Interviewer: The target is a VPS37 C-terminal domain-containing protein from Caenorhabditis: MATQLEAMHMELARMDQELADLEVQLVDAHNDFDEFVGDFIDRGLPIQEGDFPDFLEHVDRIITLKERQNALEDRKAALERRVSDSCLVSPCPRLF

The starting binder is a nanobody, numbered sequentially along its chain: QVQLQESGGGLEQPGGSLRLSCATSGVTFSLNVIGWYRQAPGKQRELVATFTLDDDTLYADFVEGRFTISRDNAKNTVYLQMNGLRPEDTAVYYCHAGTRDRARGRLLEYWGQGTQVTVSS

In silico complex, binder last:
């Protein structure tokens, strides 16, 4: 039978992939925001109220991704503690 | 109900200083973006300074280091310290806040009533 420990390690691997995907999205979102602001600087134009919906969308995307990243990191840390506790009866393989 | 109330505007001479205040009330959620816009007659409101993420700040180019945005979370108040005032800074200054209502997938924006700043010799 697949063990609970094997299932936990599979879930940790999935969480690591999700964290990697979120980091790429965060880098992209920051670059998009910097480009949005930089376009106004390059043109010598002020950001005006008509631009605010787009401005807020960039900020909101970054906030949303960061919240998801933080939540997933918390869930991962909790599962890592459960894996460590399960190793009291047998050695765990070293993880990278 | 969310309300933004500006104060601190007035008449100043060039090179003078003013401190604008924006008191917030009725907030049941975090305001993600809060700052200042200004509107001169016949123009669209333009960004002056705003808080963005994690107390990061953004200033318009025309500020040229003369204005400073700050906040006092205990008082639910955002400030704009305006130094080195110029006639072209004459405008109505508005406090503006925004957040996204993720439950409804819509933007929520809030505007104050505005405070007049006039800079003349």
């Amino acid at each position: 039978m697949a063990t609970q420990l094997e299932a936990m390690h599979m879930e940790l691997a999935r969480m690591d992939q999700e964290l990697a995907d979120l980091e790429v999205q965060l880098v992209d979102a920051h670059n998009d925001f910097d480009e949005f602001v930089g376009d106004f600087i390059d043109r010598g134009l002020p950001i005006q109220e008509g631009d605010f919906p787009d401005f807020l969308e960039h900020v909101d995307r970054i906030i949303t991704l960061k919240e998801r990243q933080n939540a997933l990191e918390d869930r991962k840390a909790a599962l890592e503690r459960r894996v460590s506790d399960s190793c009291l009866v047998s050695p765990c393989p070293r993880l990278f | 109900q969310v309300q933004l109330q500006e104060s601190g505007g007035g008449l100043e001479q060039p090179g003078g200083s003013l401190r604008l205040s924006c008191a917030t009330s009725g907030v049941t959620f975090s305001l993600n973006v809060i700052g200042w816009y200004r509107q001169a007659p016949g123009k669209q409101r333009e960004l002056v300074a705003t808080f963005t993420l994690d107390d990061d700040t953004l200033y318009a180019d025309f500020v040229e280091g003369r204005f400073t945005i700050s906040r006092d979370n205990a008082k639910n108040t955002v400030y704009l310290q305006m130094n080195g005032l110029r006639p072209e800074d004459t405008a109505v200054y508005y406090c503006h806040a925004g957040t996204r209502d993720r439950a409804r997938g819509r933007l929520l924006e809030y505007w104050g009533q505005g405070t007049q700043v006039t800079v003349s010799s």

How does it sit?

Designer: Every structure and binding outcome here is computed rather than measured. The binder's framework residues 44 to 47 lie along the target's stretch from P46 to G50. Its CDR loops cover a helical, hydrophobic face that includes the target's F55, L56, V59 and I63. In CDR3, R100 and R102 form salt bridges with the target's D60 and E67.

Interviewer: What does the first round's mutation, N32S, do to binding?

Designer: Predicted binding is about the same, so we keep the starting design. Asparagine rests against the target's I63, while the smaller serine only grazes it. The binder shifts, and contacts gained and lost elsewhere may cancel out.

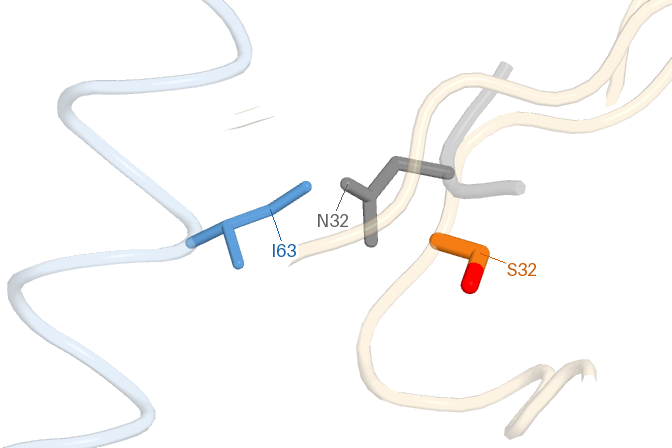
N32S beside the target's I63, with the old side chain gray, the new one orange and target residues blue. In every panel, a dashed line is a polar contact in that particular model; the text counts only contacts that most of the models share.

Interviewer: Does R100E+E109S make a better or a worse binder?

Designer: A far worse one, by prediction, with no reliable placement on the target. Glutamate replaces the arginine paired with the target's D60, and serine shortens a side chain touching its F52. Either could matter.

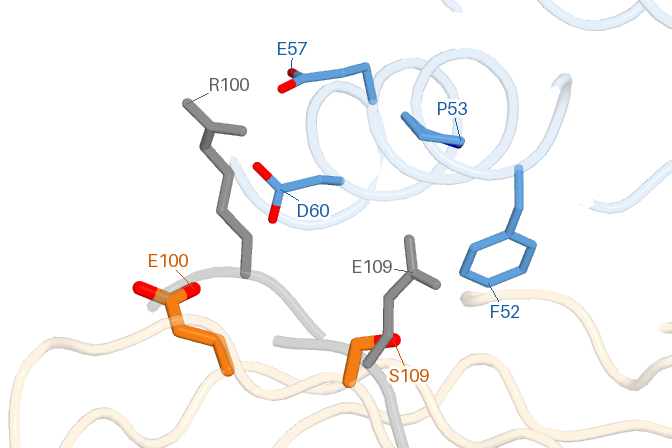
R100E+E109S laid onto the earlier pose, with the target's F52, P53, E57 and D60.

Interviewer: Does L58R+R102S strengthen the hold?

Designer: No, predicted binding weakens, and the pose is uncertain. L58R puts a charge where leucine meets the target's hydrophobic V37 and F55. R102S removes the arginine that bonds to its T64 and E67. I can't separate their effects.

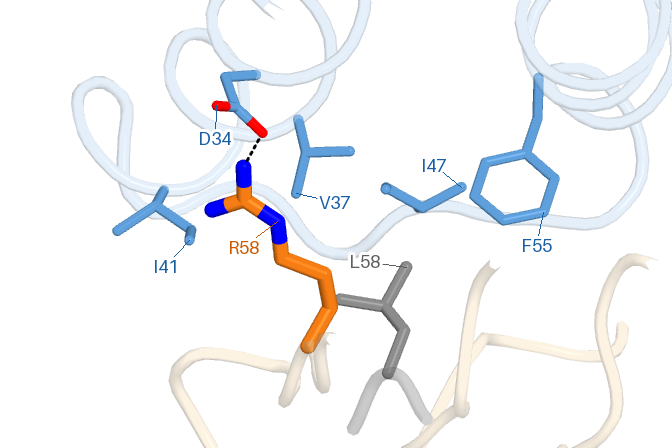
L58R with the target's D34, V37, I41, I47 and F55.

Interviewer: What is the effect of R100E alone?

Designer: Predicted binding suffers badly, and no convincing pose emerges. So this mutation is damaging even without E109S. It probably trades attraction to the target's D60 for repulsion.

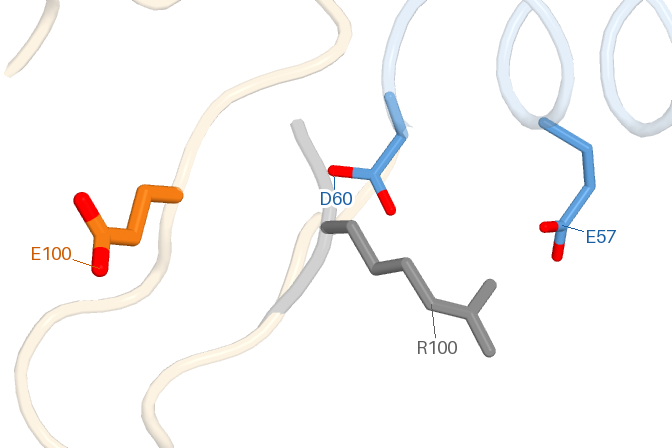
R100E laid onto the earlier pose, with the target's E57 and D60.

Interviewer: Is N32V+R100L better or worse?

Designer: Worse in the prediction, with no dependable pose. Valine might suit the target's I63, but leucine cannot replace arginine's salt bridge to its D60. I suspect that loss, though the mutations come together.

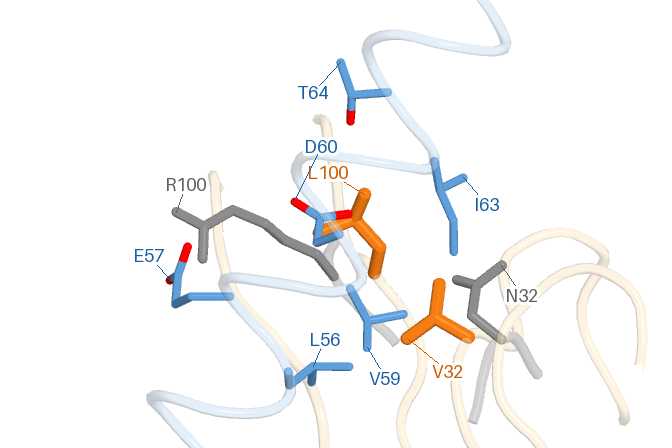
N32V+R100L laid onto the earlier pose, with the target's L56, E57, V59, D60, I63 and T64.

Interviewer: Does L53K+L107F tighten binding?

Designer: No, it is expected to loosen, and the placement is unclear. Lysine brings charge to a spot against the target's I62 and I63, while phenylalanine adds bulk by its L56. Neither can be singled out.

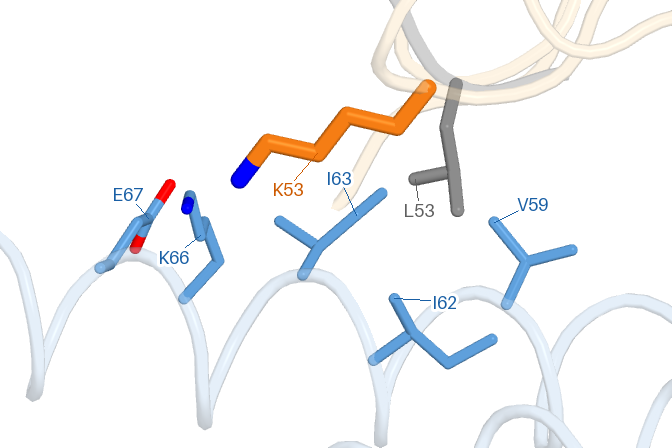
L53K with the target's V59, I62, I63, K66 and E67.

Interviewer: Characterise the effect of N32V+L58Y+R100W.

Designer: Strongly unfavourable in the prediction, with no trustworthy pose. Tryptophan gives up the charge pairing with the target's D60, tyrosine may crowd its V37 and F55, and valine changes the contact with its I63. The blame could be shared.

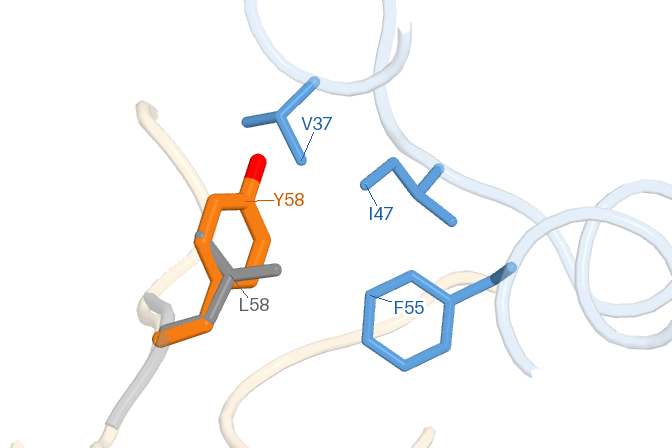
L58Y laid onto the earlier pose, with the target's V37, I47 and F55.

Interviewer: Better or worse with N32S+L53T?

Designer: A better binder is predicted, and this becomes the best design so far. Both smaller side chains ease away from the target's I63, and threonine from its I62 too. Meanwhile, the binder's L31 reaches the target's E67, and its T52 meets the target's F33. Since N32S alone changes little, L53T probably matters, perhaps by letting the loops settle differently.

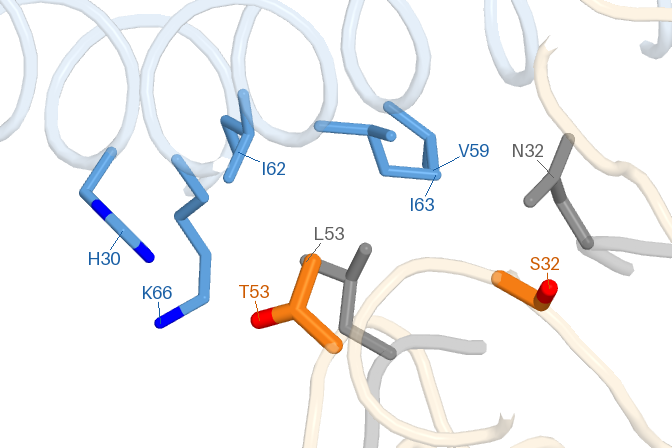
N32S+L53T with the target's H30, V59, I62, I63 and K66.

Interviewer: On that design, does R100H+E109F strengthen binding?

Designer: No, computed binding is far weaker, and the pose is unresolved. The binder's R100 now bridges to the target's D60 and E67 and hydrogen-bonds to its T64. Histidine, shorter and mostly neutral, is unlikely to do that. Replacing the glutamate against the target's L56 may also contribute.

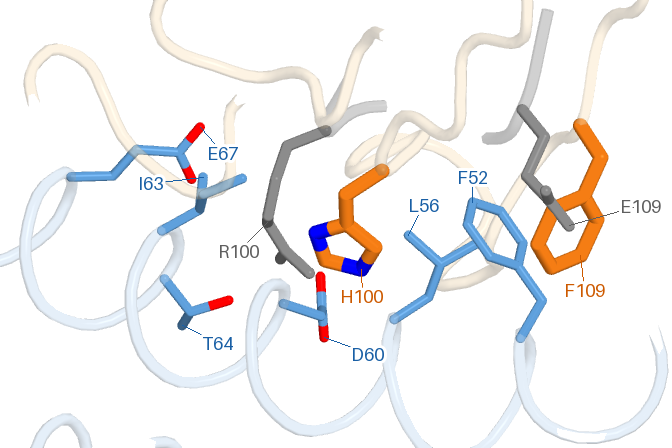
R100H+E109F with the target's F52, L56, D60, I63, T64 and E67.

Interviewer: How does R100T affect binding?

Designer: Predicted binding drops sharply, with no settled pose. Threonine lacks arginine's charge and its reach across the target's D60, I63 and T64. Simply avoiding a negative charge here is evidently not enough.

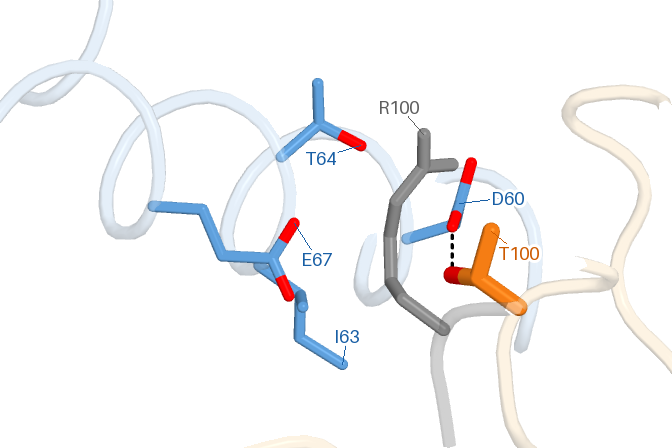
R100T with the target's D60, I63, T64 and E67.

Interviewer: Does T52V make a better or a worse binder?

Designer: A better one, as modelled, and it is now the best design so far. Threonine touches the target's F33. Valine, with a methyl in place of the hydroxyl, meets its V59, so the patch seems to prefer a nonpolar group. The binder's D55 also gains a salt bridge with the target's K66.

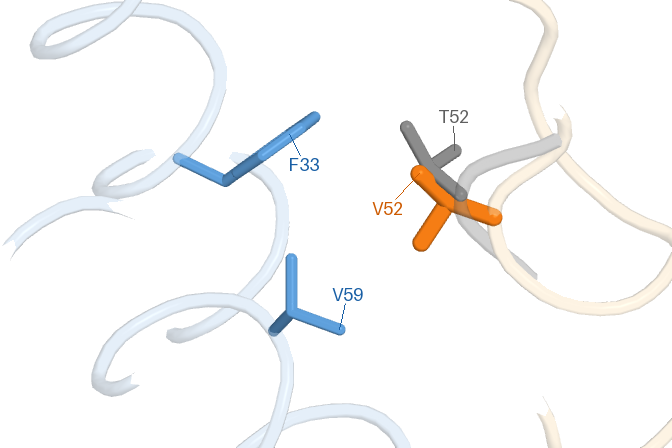
T52V with the target's F33 and V59.

Interviewer: Does V33I+L58I+L107F strengthen the hold?

Designer: Yes, predicted binding improves, giving a new best design so far. The binder's I33 extends beyond the target's V59 to F55 and L56. Its I58 adds the target's F33 to V37 and F55, and its F107 adds the target's V59 to L56 and D60. Fuller hydrophobic coverage is the likely reason, though no one mutation can take credit.

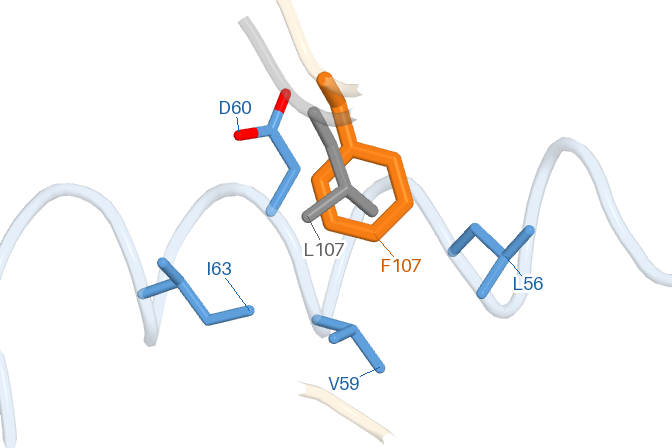
L107F with the target's L56, V59, D60 and I63.

Interviewer: What does V52T+T53L do?

Designer: Predicted binding suffers greatly. Both positions revert to their starting residues. Threonine loses the target's V59, and leucine moves off its K66 onto I62 and I63. The binder's D55 also loses the target's H30. Leucine's hydrophobic contacts look attractive, but may hold the loop in a poorer position.

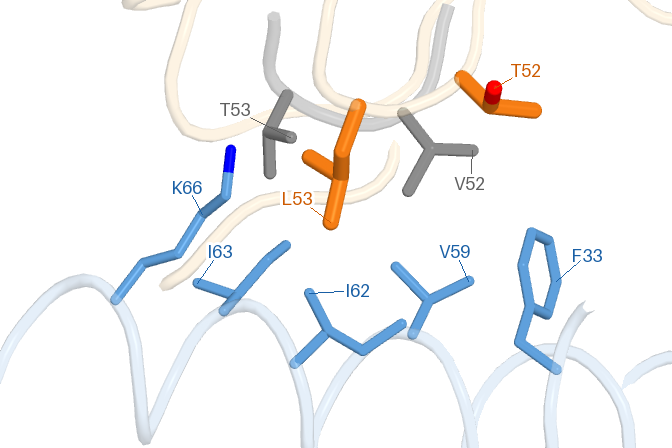
V52T+T53L with the target's F33, V59, I62, I63 and K66.

Interviewer: Is T50D+I58F better or worse?

Designer: Worse, by prediction. Aspartate only brushes the target's F55, as threonine does, but brings a charge near that ring. Phenylalanine keeps the target's V37, yet swaps its F33 and F55 for I41 and I47. Either change could disturb the hydrophobic packing.

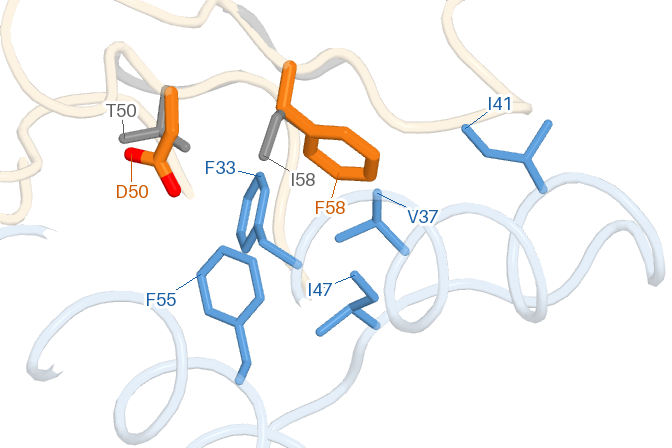
T50D+I58F with the target's F33, V37, I41, I47 and F55.

Interviewer: Does D56G+R100D strengthen binding?

Designer: No, it is predicted to be far weaker, with no credible pose. Glycine removes a like charge near the target's D34, but aspartate introduces one by its D60. Losing arginine probably overwhelms any relief.

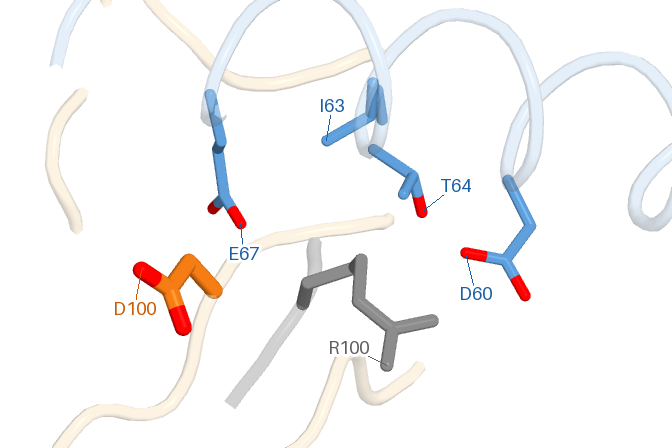
R100D laid onto the earlier pose, with the target's D60, I63, T64 and E67.

Interviewer: Characterise the effect of V52M+D56S+R100Y.

Designer: Very unfavourable in the model, which finds no reliable pose. Methionine is longer than the valine against the target's F33 and V59, and serine removes the charge near its D34. Tyrosine cannot form a salt bridge with its D60, which I suspect matters most, though the effects are entangled.

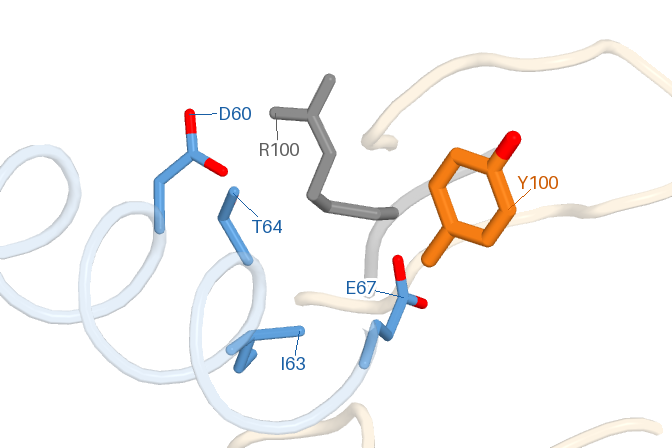
R100Y laid onto the earlier pose, with the target's D60, I63, T64 and E67.

Interviewer: Better or worse with L31I+T50I+T53V?

Designer: Far worse, the prediction says. I31 loses leucine's steady contact with the target's K66 and E67. I50 presses more fully on the target's F55, and V53 adds its I63 to K66, but the binder's I33 loses the target's F55 and L56. The new packing may come at the expense of a better fit.

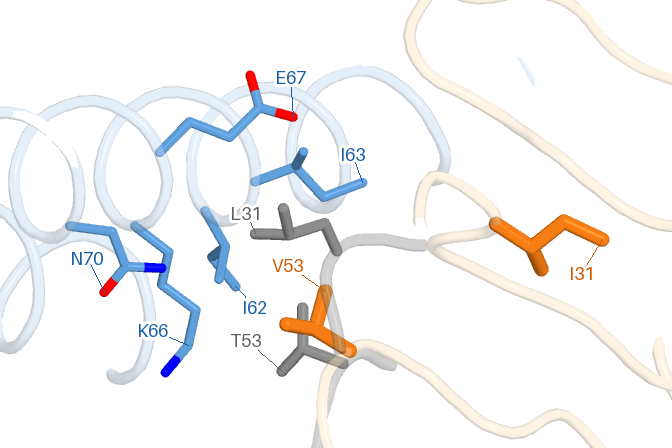
L31I+T53V with the target's I62, I63, K66, E67 and N70.

Interviewer: Which design is best overall?

Designer: The one carrying N32S+V33I+T52V+L53T+L58I+L107F, predicted to bind far better than the start, with a confidently modelled interface: QVQLQESGGGLEQPGGSLRLSCATSGVTFSLSIIGWYRQAPGKQRELVATFVTDDDTIYADFVEGRFTISRDNAKNTVYLQMNGLRPEDTAVYYCHAGTRDRARGRFLEYWGQGTQVTVSS

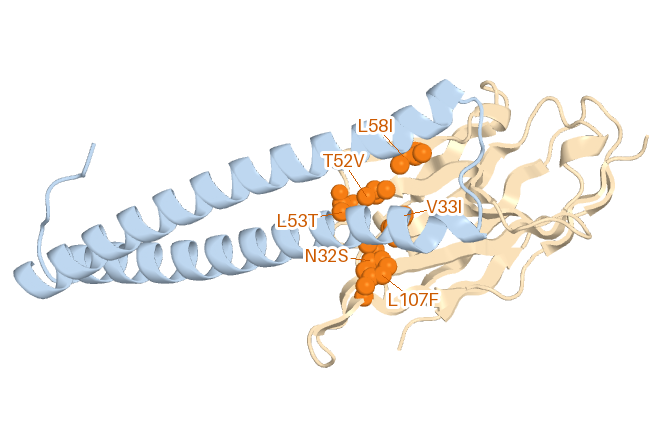
The whole final complex, with the target pale blue, the binder pale orange and side chains that differ from the start as orange spheres.

Interviewer: What does this target want from a binder?

Designer: The predictions favour arginine at binder position 100, pairing with the target's D60 and reaching its I63 and T64. Every design that replaces it fares worse.

They also favour closely fitted hydrophobic side chains, the binder's I33, V52, I58 and F107, over the target's F33, V37, F55, L56 and V59. Near the target's K66, the preferred design has leucine at 31, a small threonine at 53 and aspartate at 55. Its framework R45 and L47 make backbone hydrogen bonds to the target's E49 and I47, though no round tests them.

Avoid acids facing the target's D60. On weaker evidence, from combined mutations, avoid charged or aromatic residues at binder position 58, and extra bulk or hydrophobicity at 53.